Biochemist: The target is a CBM1 domain-containing protein from Pezizomycotina: MVHIQSSIFSGLLLATVASTSLIPSFPTRLIKRADTWGGSVSLGPTKSTIINAVTTIIPGPAPPTQNGELFLWPGMSNGTGDLVQTTLESWPSNSWCGAAAGQWCVRASVFGSFGQLDGSPGIVSGGDQVRIEYNLQSDQNTWLQTVTNAITGQQLSTYSHASGPYMRGYGTGTECDDSCTGTIAAQSYLNTVITLASADTTFGNTIASAGGATYSGLTSSQGGKVWSIASINIPAMIKTSTTTTKTTTKTTTTSTKTTTTASVKTTTTSAKTTATTTKSGNGCTASQYAQCGGIGYTGCTSCASPYTCKYSNDYYSQCL

The starting minibinder is: MKERRERRREEFRQLLRRQKRMGIIMGENMTDDELLAFIRFNLSELDAFEKSIEEEIAEEEEE

This is the structural model for those sequences.
Amino acid sequence: MVHIQSSIFSGLLLATVASTSLIPSFPTRLIKRADTWGGSVSLGPTKSTIINAVTTIIPGPAPPTQNGELFLWPGMSNGTGDLVQTTLESWPSNSWCGAAAGQWCVRASVFGSFGQLDGSPGIVSGGDQVRIEYNLQSDQNTWLQTVTNAITGQQLSTYSHASGPYMRGYGTGTECDDSCTGTIAAQSYLNTVITLASADTTFGNTIASAGGATYSGLTSSQGGKVWSIASINIPAMIKTSTTTTKTTTKTTTTSTKTTTTASVKTTTTSAKTTATTTKSGNGCTASQYAQCGGIGYTGCTSCASPYTCKYSNDYYSQCL
Amino acid sequence: MKERRERRREEFRQLLRRQKRMGIIMGENMTDDELLAFIRFNLSELDAFEKSIEEEIAEEEEE
């Protein structure tokens, strides 16, 4: 029978002495082991409020097997309240939504103090165009999520929830929970349009990207009341090296066609190293519905047979 | 006690997921150290504290 007197005090002293060795390691290691995060693009906070947001996500295939949970989502919040976030989901089994291996379950979803609340699920295959719209209703309090297949017009999911009017930030997430497994394929968001209650000419200055994500075609209209991003491209998930980079402003056009008389050769090593991994032997083809072109796009431009690269907008073409 | 510790660990994971999602959406991230300072007495501090005490006692008895 151990008499642990002053155990709180002893623990406190041990925590301070052992904090150089135990406490930082224990909680931090548990947190890092549990979840990992892929690339993202965000816009916000606005000085106004968001009243509508719409985008079309084109995912790769879901991992055919899964040991944890994987979520792809565009989301918005006021910074302290609910997260309005439709999710494409990969679970250890997706049969609960009728999906086969390699398919996603998609749900309109809200995360808050109550946990997660979801609409009925739909099924998404890699390369599908999934249109996601968040709309503040006329009561200025309820948000309607509408999720549709942009090609067929089929509704995949919907949900309404009273999350309030003061949405200020919008961002994409690739969220690998509970040591999720499998290859997390690259994904694109097309024609993202965010409408504000009032003009905010500085909203575009808040754009940020992380984890190798890129964007193209950031513009505004209606005096800064409407903000558009033509393309967001999220790379396949890279597990260990995450570098957060804030990127402001629109695409810098360096498409200056400089005549390269000077193949003089001073190299920055970092640029040079990538040149040796050429794809000249090229087995690179884009699958059905995948991006195959557009201003700022640097991936595969050839489509797998029988598909062809079809123009959609200046920043996006896809295999159809 | 095991069930209570597991439930508290799950609640802590949920809190961290919420904070990380919010950081992505709002363009801000909370570091793990900032979050740990917040939860020192409320989430998992008691388990770490109890474990540290048990280890200290075991080392003393090894003498």
């Amino acid at each position: 029978m151990v008499h642990i007197q002053s155990s709180i005090f002893s623990g406190l002293l041990l925590a301070t002495v052992a904090s150089t060795s135990l406490i930082p390691s224990f909680p931090t290691r548990l947190i890092k082991r549990a979840d990992t995060w892929g690339g993202s693009v965000s816009l916000g906070p606005t000085k106004s409020t968001i009243i509508n947001a719409v985008t079309t996500i084109i995912p790769g295939p879901a991992p055919p097997t899964q040991n944890g949970e994987l979520f792809l989502w565009p989301g918005m919040s006021n910074g302290t309240g609910d997260l309005v976030q439709t999710t494409l989901e990969s679970w250890p089994s997706n049969s609960w939504c009728g999906a086969a291996a390699g398919q996603w379950c998609v749900r309109a979803s809200v995360f808050g103090s109550f946990g997660q609340l979801d609409g009925s699920p739909g099924i998404v295959s890699g390369g599908d165009q999934v249109r996601i719209e968040y709309n503040l209703q006329s009561d200025q309090n309820t948000w309607l999520q509408t999720v549709t297949n942009a090609i067929t017009g089929q509704q995949l999911s919907t949900y309404s929830h009273a999350s309030g009017p003061y949405m200020r930030g919008y961002g994409t997430g690739t969220e690998c929970d509970d040591s999720c497994t499998g290859t997390i394929a690259a994904q694109s968001y097309l024609n993202t349009v965010i409408t504000l209650a009032s003009a905010d000419t500085t909203f575009g200055n808040t754009i940020a990207s992380a984890g190798g994500a890129t964007y193209s075609g950031l513009t505004s209209s209606q005096g800064g009341k409407v903000w558009s991003i033509a393309s967001i491209n999220i790379p396949a998930m890279i597990k260990t090296s995450t570098t957060t980079t804030k990127t402001t402003t629109k695409t810098t056009t360096t498409s200056t066609k400089t005549t390269t008389t000077a193949s003089v050769k001073t190299t920055t090593t970092s640029a040079k190293t990538t040149a040796t991994t050429t794809k000249s032997g090229n087995g690179c083809t884009a699958s059905q519905y995948a991006q195959c072109g557009g201003i700022g796009y640097t991936g595969c431009t050839s489509c797998a047979s029988p598909y062809t690269c079809k123009y959609s907008n200046d920043y996006y073409s896809q295999c159809l | 006690m095991k069930e209570r510790r597991e439930r508290r660990r799950e609640e802590f994971r949920q809190l961290l997921r919420r904070q990380k999602r919010m950081g992505i959406i709002m363009g801000e991230n909370m570091t793990d150290d900032e979050l740990l300072a917040f939860i020192r007495f409320n989430l998992s501090e008691l388990d770490a504290f109890e474990k540290s005490i048990e280890e200290e006692i075991a080392e003393e008895e090894e003498e």

Structural biologist: Every structure and outcome here is computed, with nothing measured in an assay.

Biochemist: Binder R18 hydrogen-bonds to the backbone of target T80 and G81 and rests against F111; binder L36 and E61 make no steady contact. With R18A+L36V+E61P, is the predicted hold any different?

Structural biologist: Not really, so the starting design remains the running best. The pose shifts, and A18 still meets target F111 but loses the hydrogen bonds, which seem dispensable in this design.

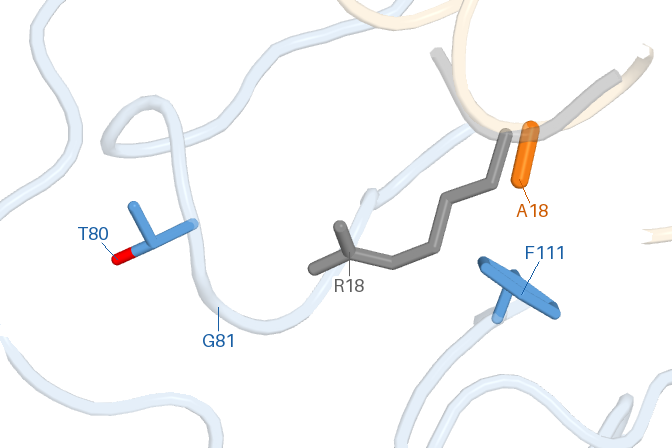
R18A near target T80, G81 and F111, with old side chains gray, new ones orange and target residues blue. These views use one predicted model apiece and draw its polar contacts as dashes; only those that persist from model to model count as bonds in the text.

Biochemist: Binder R21 lies against target W37, W73 and L83 and forms salt bridges with E175 and D177. Binder M22 touches target S77, G79 and L83. Would you expect R21L+M22Y to bind more strongly or more weakly?

Structural biologist: Far more weakly, with no reliable pose predicted. Leucine cannot pair with the acids, and tyrosine may crowd the target's loop, but either swap could be responsible.

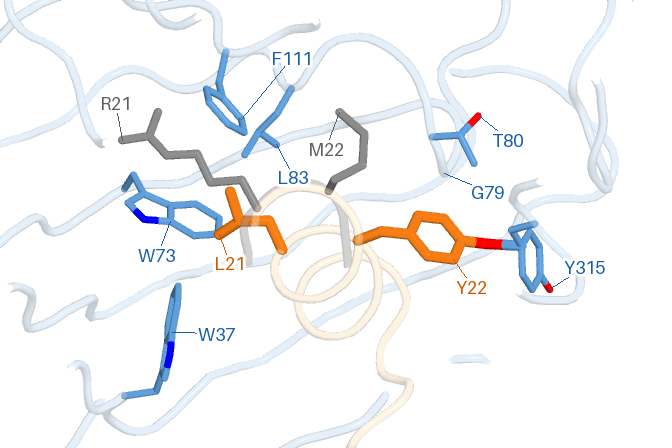
R21L+M22Y among target W37, W73, G79, L83 and F111.

Biochemist: Binder R17 forms salt bridges with target D35, D177 and D178. Binder M26 nestles against target P45, N78, G79 and R168, and binder G27 grazes target S42. Would R17H+M26Q+G27Q change predicted binding?

Structural biologist: Yes, it is much weaker, and the placement becomes uncertain. Histidine is short and mostly uncharged, a poor partner for aspartates, though the glutamines may also disrupt the end of the binder's first helix.

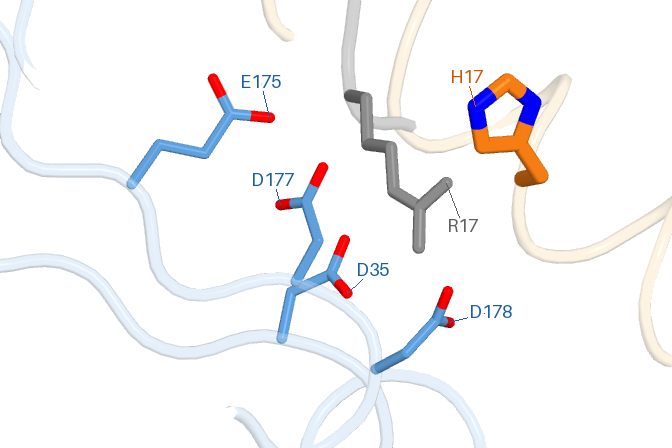
R17H laid onto the earlier pose, beside target D35, E175, D177 and D178.

Biochemist: Binder E6, in the first helix, and R40, in the second, have no steady target contact. Is E6K+R40L predicted to at least match the running best?

Structural biologist: Yes, it surpasses it and takes its place. Neither new residue settles against the target, although the pose shifts and binder M22 now reaches target T80. The contacts don't really explain the gain.

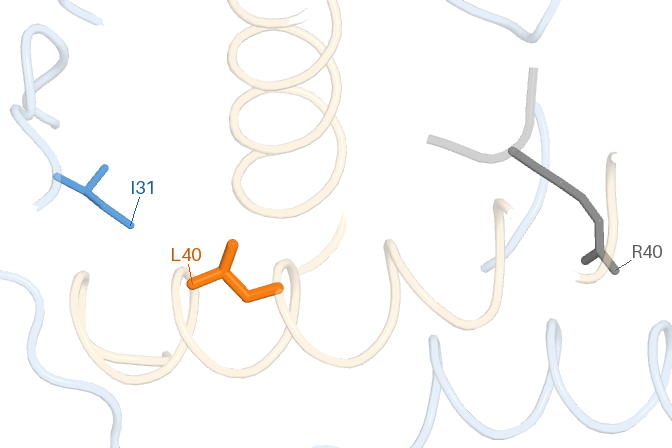
R40L near target I31, with the old binder laid onto the new pose.

Biochemist: Binder K20 leans on target W37, binder E28 has no regular partner, and binder D33 pairs with target R33. Does K20L+E28W+D33W leave the predicted affinity intact?

Structural biologist: No, it drops sharply, and no dependable pose emerges. Losing a salt bridge or accommodating two bulky tryptophans could be the cause; this variant cannot separate them.

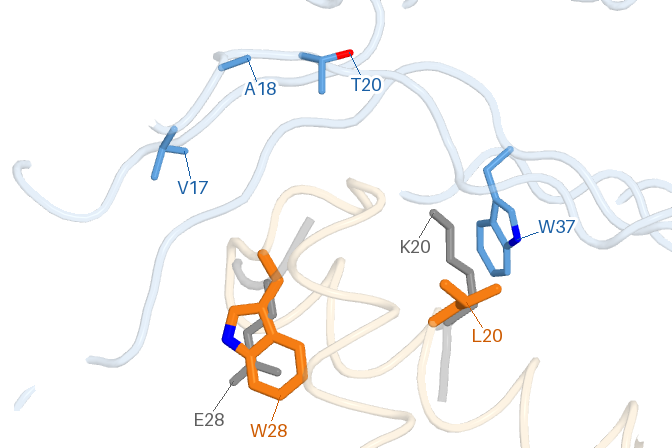
K20L+E28W with target V17, A18, T20 and W37.

Biochemist: Binder M22 now touches target S77, G79, T80 and L83, and binder F38 touches target V17. Does M22I+F38Y alter the modelled hold?

Structural biologist: Not appreciably, so the running best stays. I22 keeps target G79 and L83, while Y38 only brushes target L13 and A15. Binder I25 trades its backbone hydrogen bond with target Y170 for packing. A branched hydrophobic side chain appears acceptable at 22.

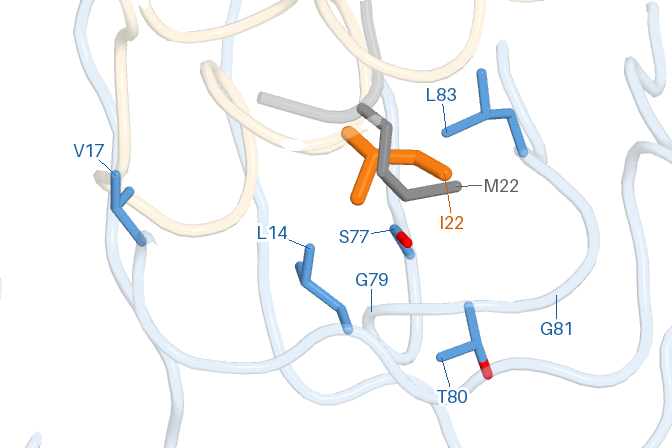
M22I beside target S77, G79, T80, G81 and L83.

Biochemist: Take M22I+E28P+D47Q, with M22 on that same patch and binder E28 and D47 lacking steady contacts. Stronger or weaker in the prediction?

Structural biologist: Far stronger, and it becomes the running best. I22 sits on target S77 and G79, P28 meets target A208, and Q47 has no steady partner. Proline may stiffen the loop between the binder's helices, and removing two negative charges may suit this acidic site. M22I brought no gain alongside F38Y, which hints that the other swaps matter, but neither is isolated.

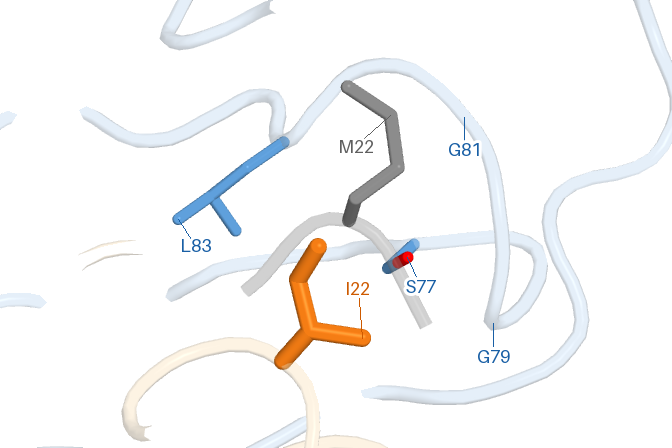
M22I near target S77, G79, G81 and L83, with the old binder laid onto the new pose.

Biochemist: Binder M26 covers target P45, S77, N78 and G79, while binder G27 skims target S42. Is M26S+G27S expected to bind any differently?

Structural biologist: Yes, far more weakly, without a trustworthy pose. Serine cannot fill methionine's space, and glycine may allow a turn that other residues resist. Both variants with polar replacements here fare badly, but both change the two positions together.

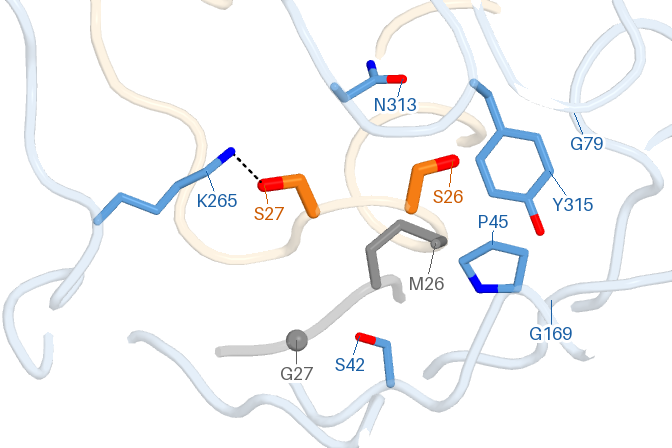
M26S+G27S with target S42, P45, G79 and G169.

Biochemist: Binder I25 fits against target W73, G75, M76, L83, G169 and Y170, and binder S44 against target Y316. I need something as good as the running best. Does I25V+S44G clear that bar computationally?

Structural biologist: Yes, and exceeds it, becoming the running best. V25 gives up target L83, gains S77 and restores the backbone hydrogen bond with Y170. G44 only grazes target N313 and Y315, while binder F41 gains contact with target G81 and a backbone hydrogen bond to N313. Either smaller residue may let its helix settle closer.

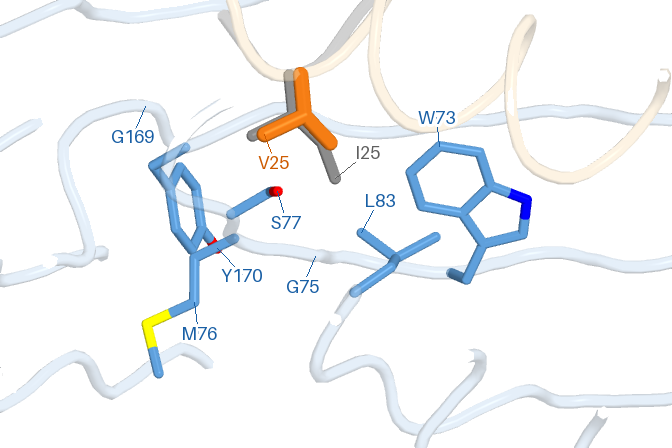
I25V among target W73, G75, M76, S77, L83, G169 and Y170.

Biochemist: Binder E34 touches target P45 and Y289 and forms a salt bridge with R168. Binder L16 has no steady contact, and binder K51 brushes target I295 and Y315. Does predicted affinity survive L16F+E34D+K51E?

Structural biologist: No, it falls steeply, and the pose is unresolved. Aspartate keeps the charge but may not reach target R168. The added bulk at 16 or the charge reversal at 51 could also be responsible.

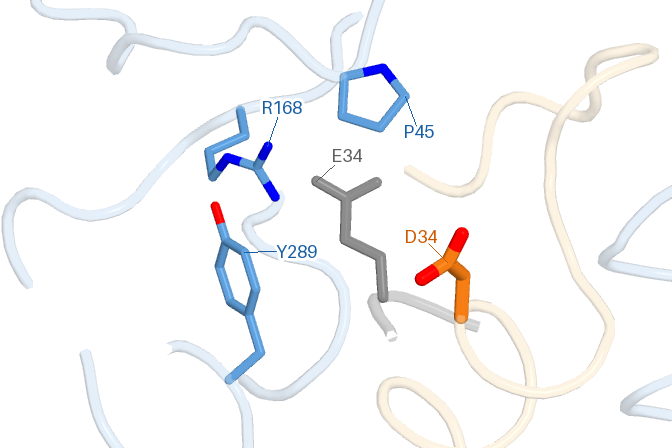
E34D laid onto the earlier pose, beside target P45, R168 and Y289.

Biochemist: Binder F41 lies against target T80, G81 and Y316, with that backbone bond to N313; binder F12 has no steady contact at this point. Does F12T+F41L change the predicted hold?

Structural biologist: Yes, it loses a great deal. L41 retains only target T80, T12 finds no partner, and binder R21 loses a hydrogen bond to target Q85. The ring at 41 probably helps span two parts of the target, though threonine at 12 could also destabilize the first helix.

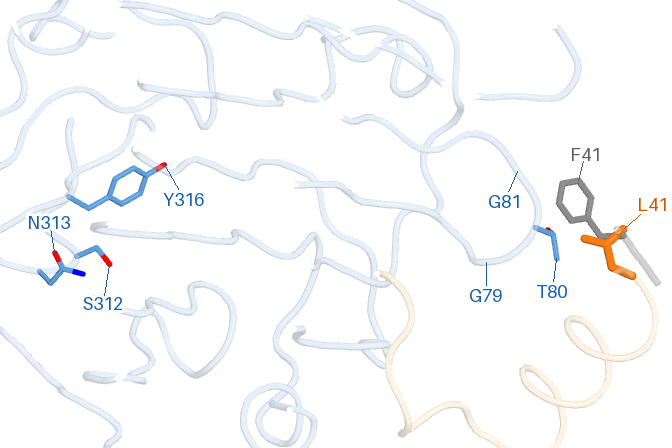
F41L near target T80, G81, N313 and Y316.

Biochemist: Binder G23 has no steady contact, and binder K51 only skims target I295 and Y315. Would you predict G23F+K51R to be stronger or weaker?

Structural biologist: Neither; it is comparable and isn't kept. F23 stays clear of the target, and R51 forms a salt bridge with target D314. Such a peripheral pair may be too exposed to water to add much.

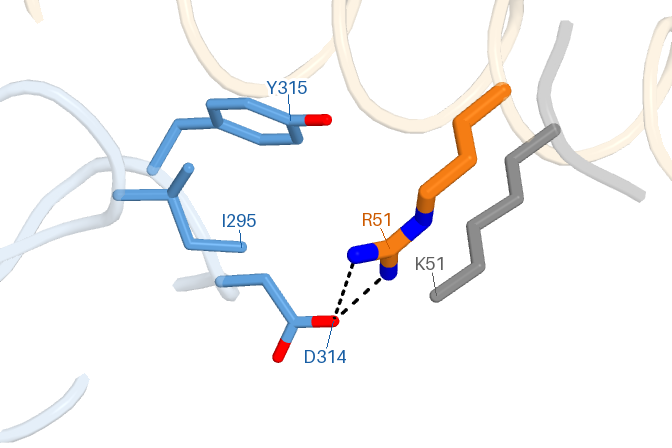
K51R beside target I295, D314 and Y315.

Biochemist: Binder R17 still pairs with target D35, D177 and D178, while binder N29 touches target T206 and hydrogen-bonds to its backbone. Would R17G+N29A bind differently in the model?

Structural biologist: Yes, more weakly. G17 loses the salt bridges, and A29 touches target T206 without the hydrogen bond. Binder R13 picks up target D35, apparently not enough to compensate. Glycine may also loosen the helix.

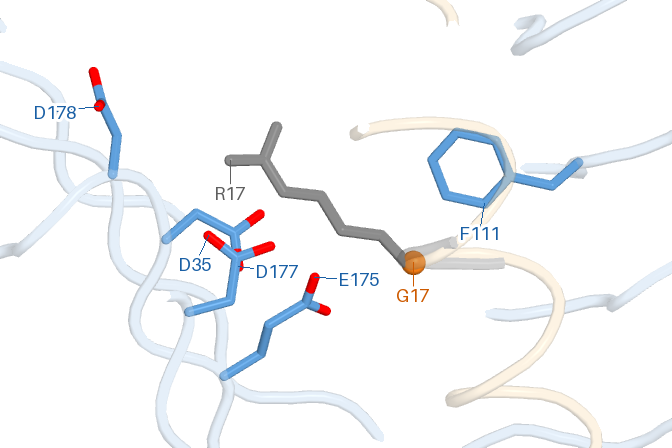
R17G near target D35, E175, D177 and D178.

Biochemist: Binder L40 now rests on target Y316, and binder D32 has no steady partner. Does D32N+L40F measure up to the running best in the prediction?

Structural biologist: No, it falls short. N32 remains unengaged and F40 still meets target Y316, but binder F41 loses its contacts with target G81 and N313. The larger ring may displace its neighbour, although D32N could contribute.

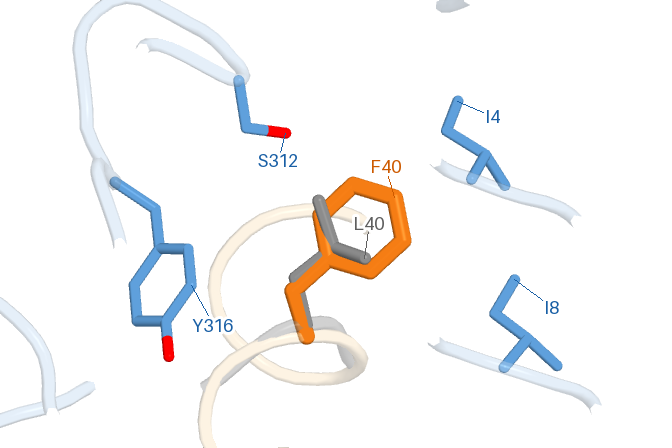
L40F near target S312 and Y316, with the old binder laid onto the new pose.

Biochemist: Binder R21 lies among target W37, W73, L83 and F111, hydrogen-bonds to Q85, and pairs with E175 and D177. Binder K20 touches target W37, and binder F12 has no steady contact. Is computed affinity intact with F12L+K20S+R21K?

Structural biologist: Yes, it is about equal, so the running best stays. K21 keeps those partners except target D177, S20 barely reaches target W37, and L12 stays unengaged. A long, positive side chain seems sufficient at 21, and position 20 looks forgiving.

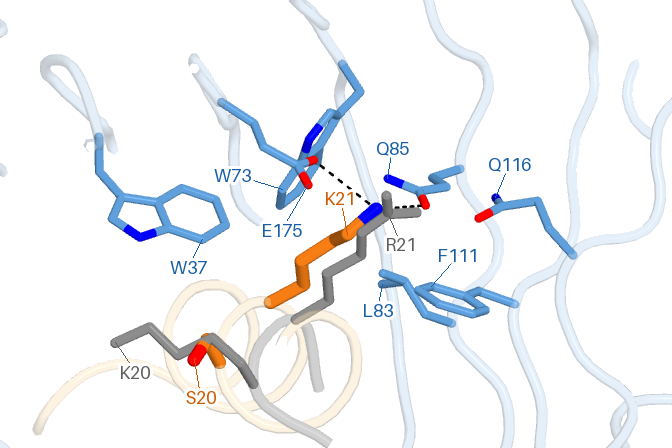
K20S+R21K with target W37, W73, L83, Q85, F111 and E175.

Biochemist: Binder Q47 now lies on target Y315, and binder R17 has its aspartate partners. Does R17G+Q47E change the predicted hold?

Structural biologist: Yes, it is far weaker. G17 only grazes target W37, E47 moves to target Y289, and binder R18 loses its hydrogen bonds to the backbone of target G81 and F111. Every variant replacing R17 does worse, which suggests its charge matters, though it is never changed alone. The acid at 47 may add to the damage.

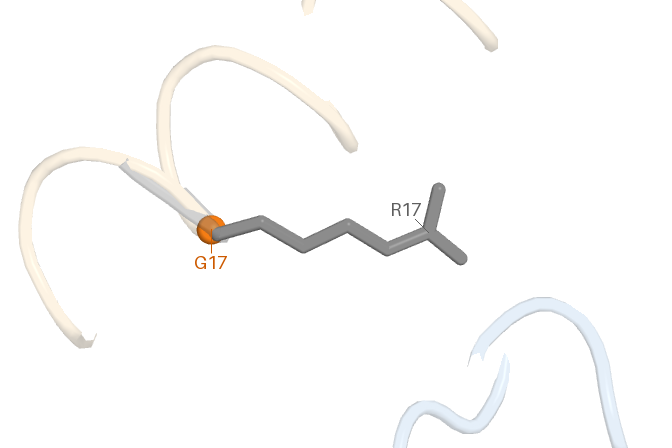
R17G with the old binder laid onto the new pose and no target residue close enough to draw.

Biochemist: Which design comes out best overall?

Structural biologist: The one carrying E6K+M22I+I25V+E28P+R40L+S44G+D47Q, predicted to bind far better than the start, with a confidently modelled interface: MKERRKRRREEFRQLLRRQKRIGIVMGPNMTDDELLAFILFNLGELQAFEKSIEEEIAEEEEE

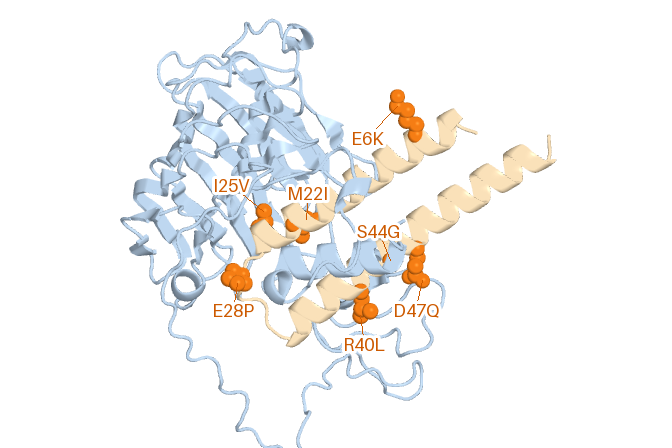
The final complex, with the target pale blue, the binder pale orange and side chains that differ from the start as orange spheres.

Biochemist: So what does this target want from a binder?

Structural biologist: The predictions favor long, positive side chains on the first helix: arginine at 17 for target D35, D177 and D178, and arginine or lysine at 21, running past target W37 and W73 to E175. Hydrophobic residues follow: isoleucine or methionine at 22, I24 against the tryptophans, a compact valine at 25 whose backbone bonds to target Y170, and methionine at 26 by target P45. The best design's loop has G27, P28 against target A208, and N29 bonded to target T206.

On the second helix, they favor E34 reaching target R168, leucine at 40 and phenylalanine at 41 against target Y316, glycine at 44, and neutral glutamine at 47 on target Y315. They disfavor losing the positive charge at 17 or 21, polar replacements at 26 and 27, shorter side chains at 34 or 41, extra bulk at 40 and an acid at 47. Because the swaps always come in groups, each preference remains an inference.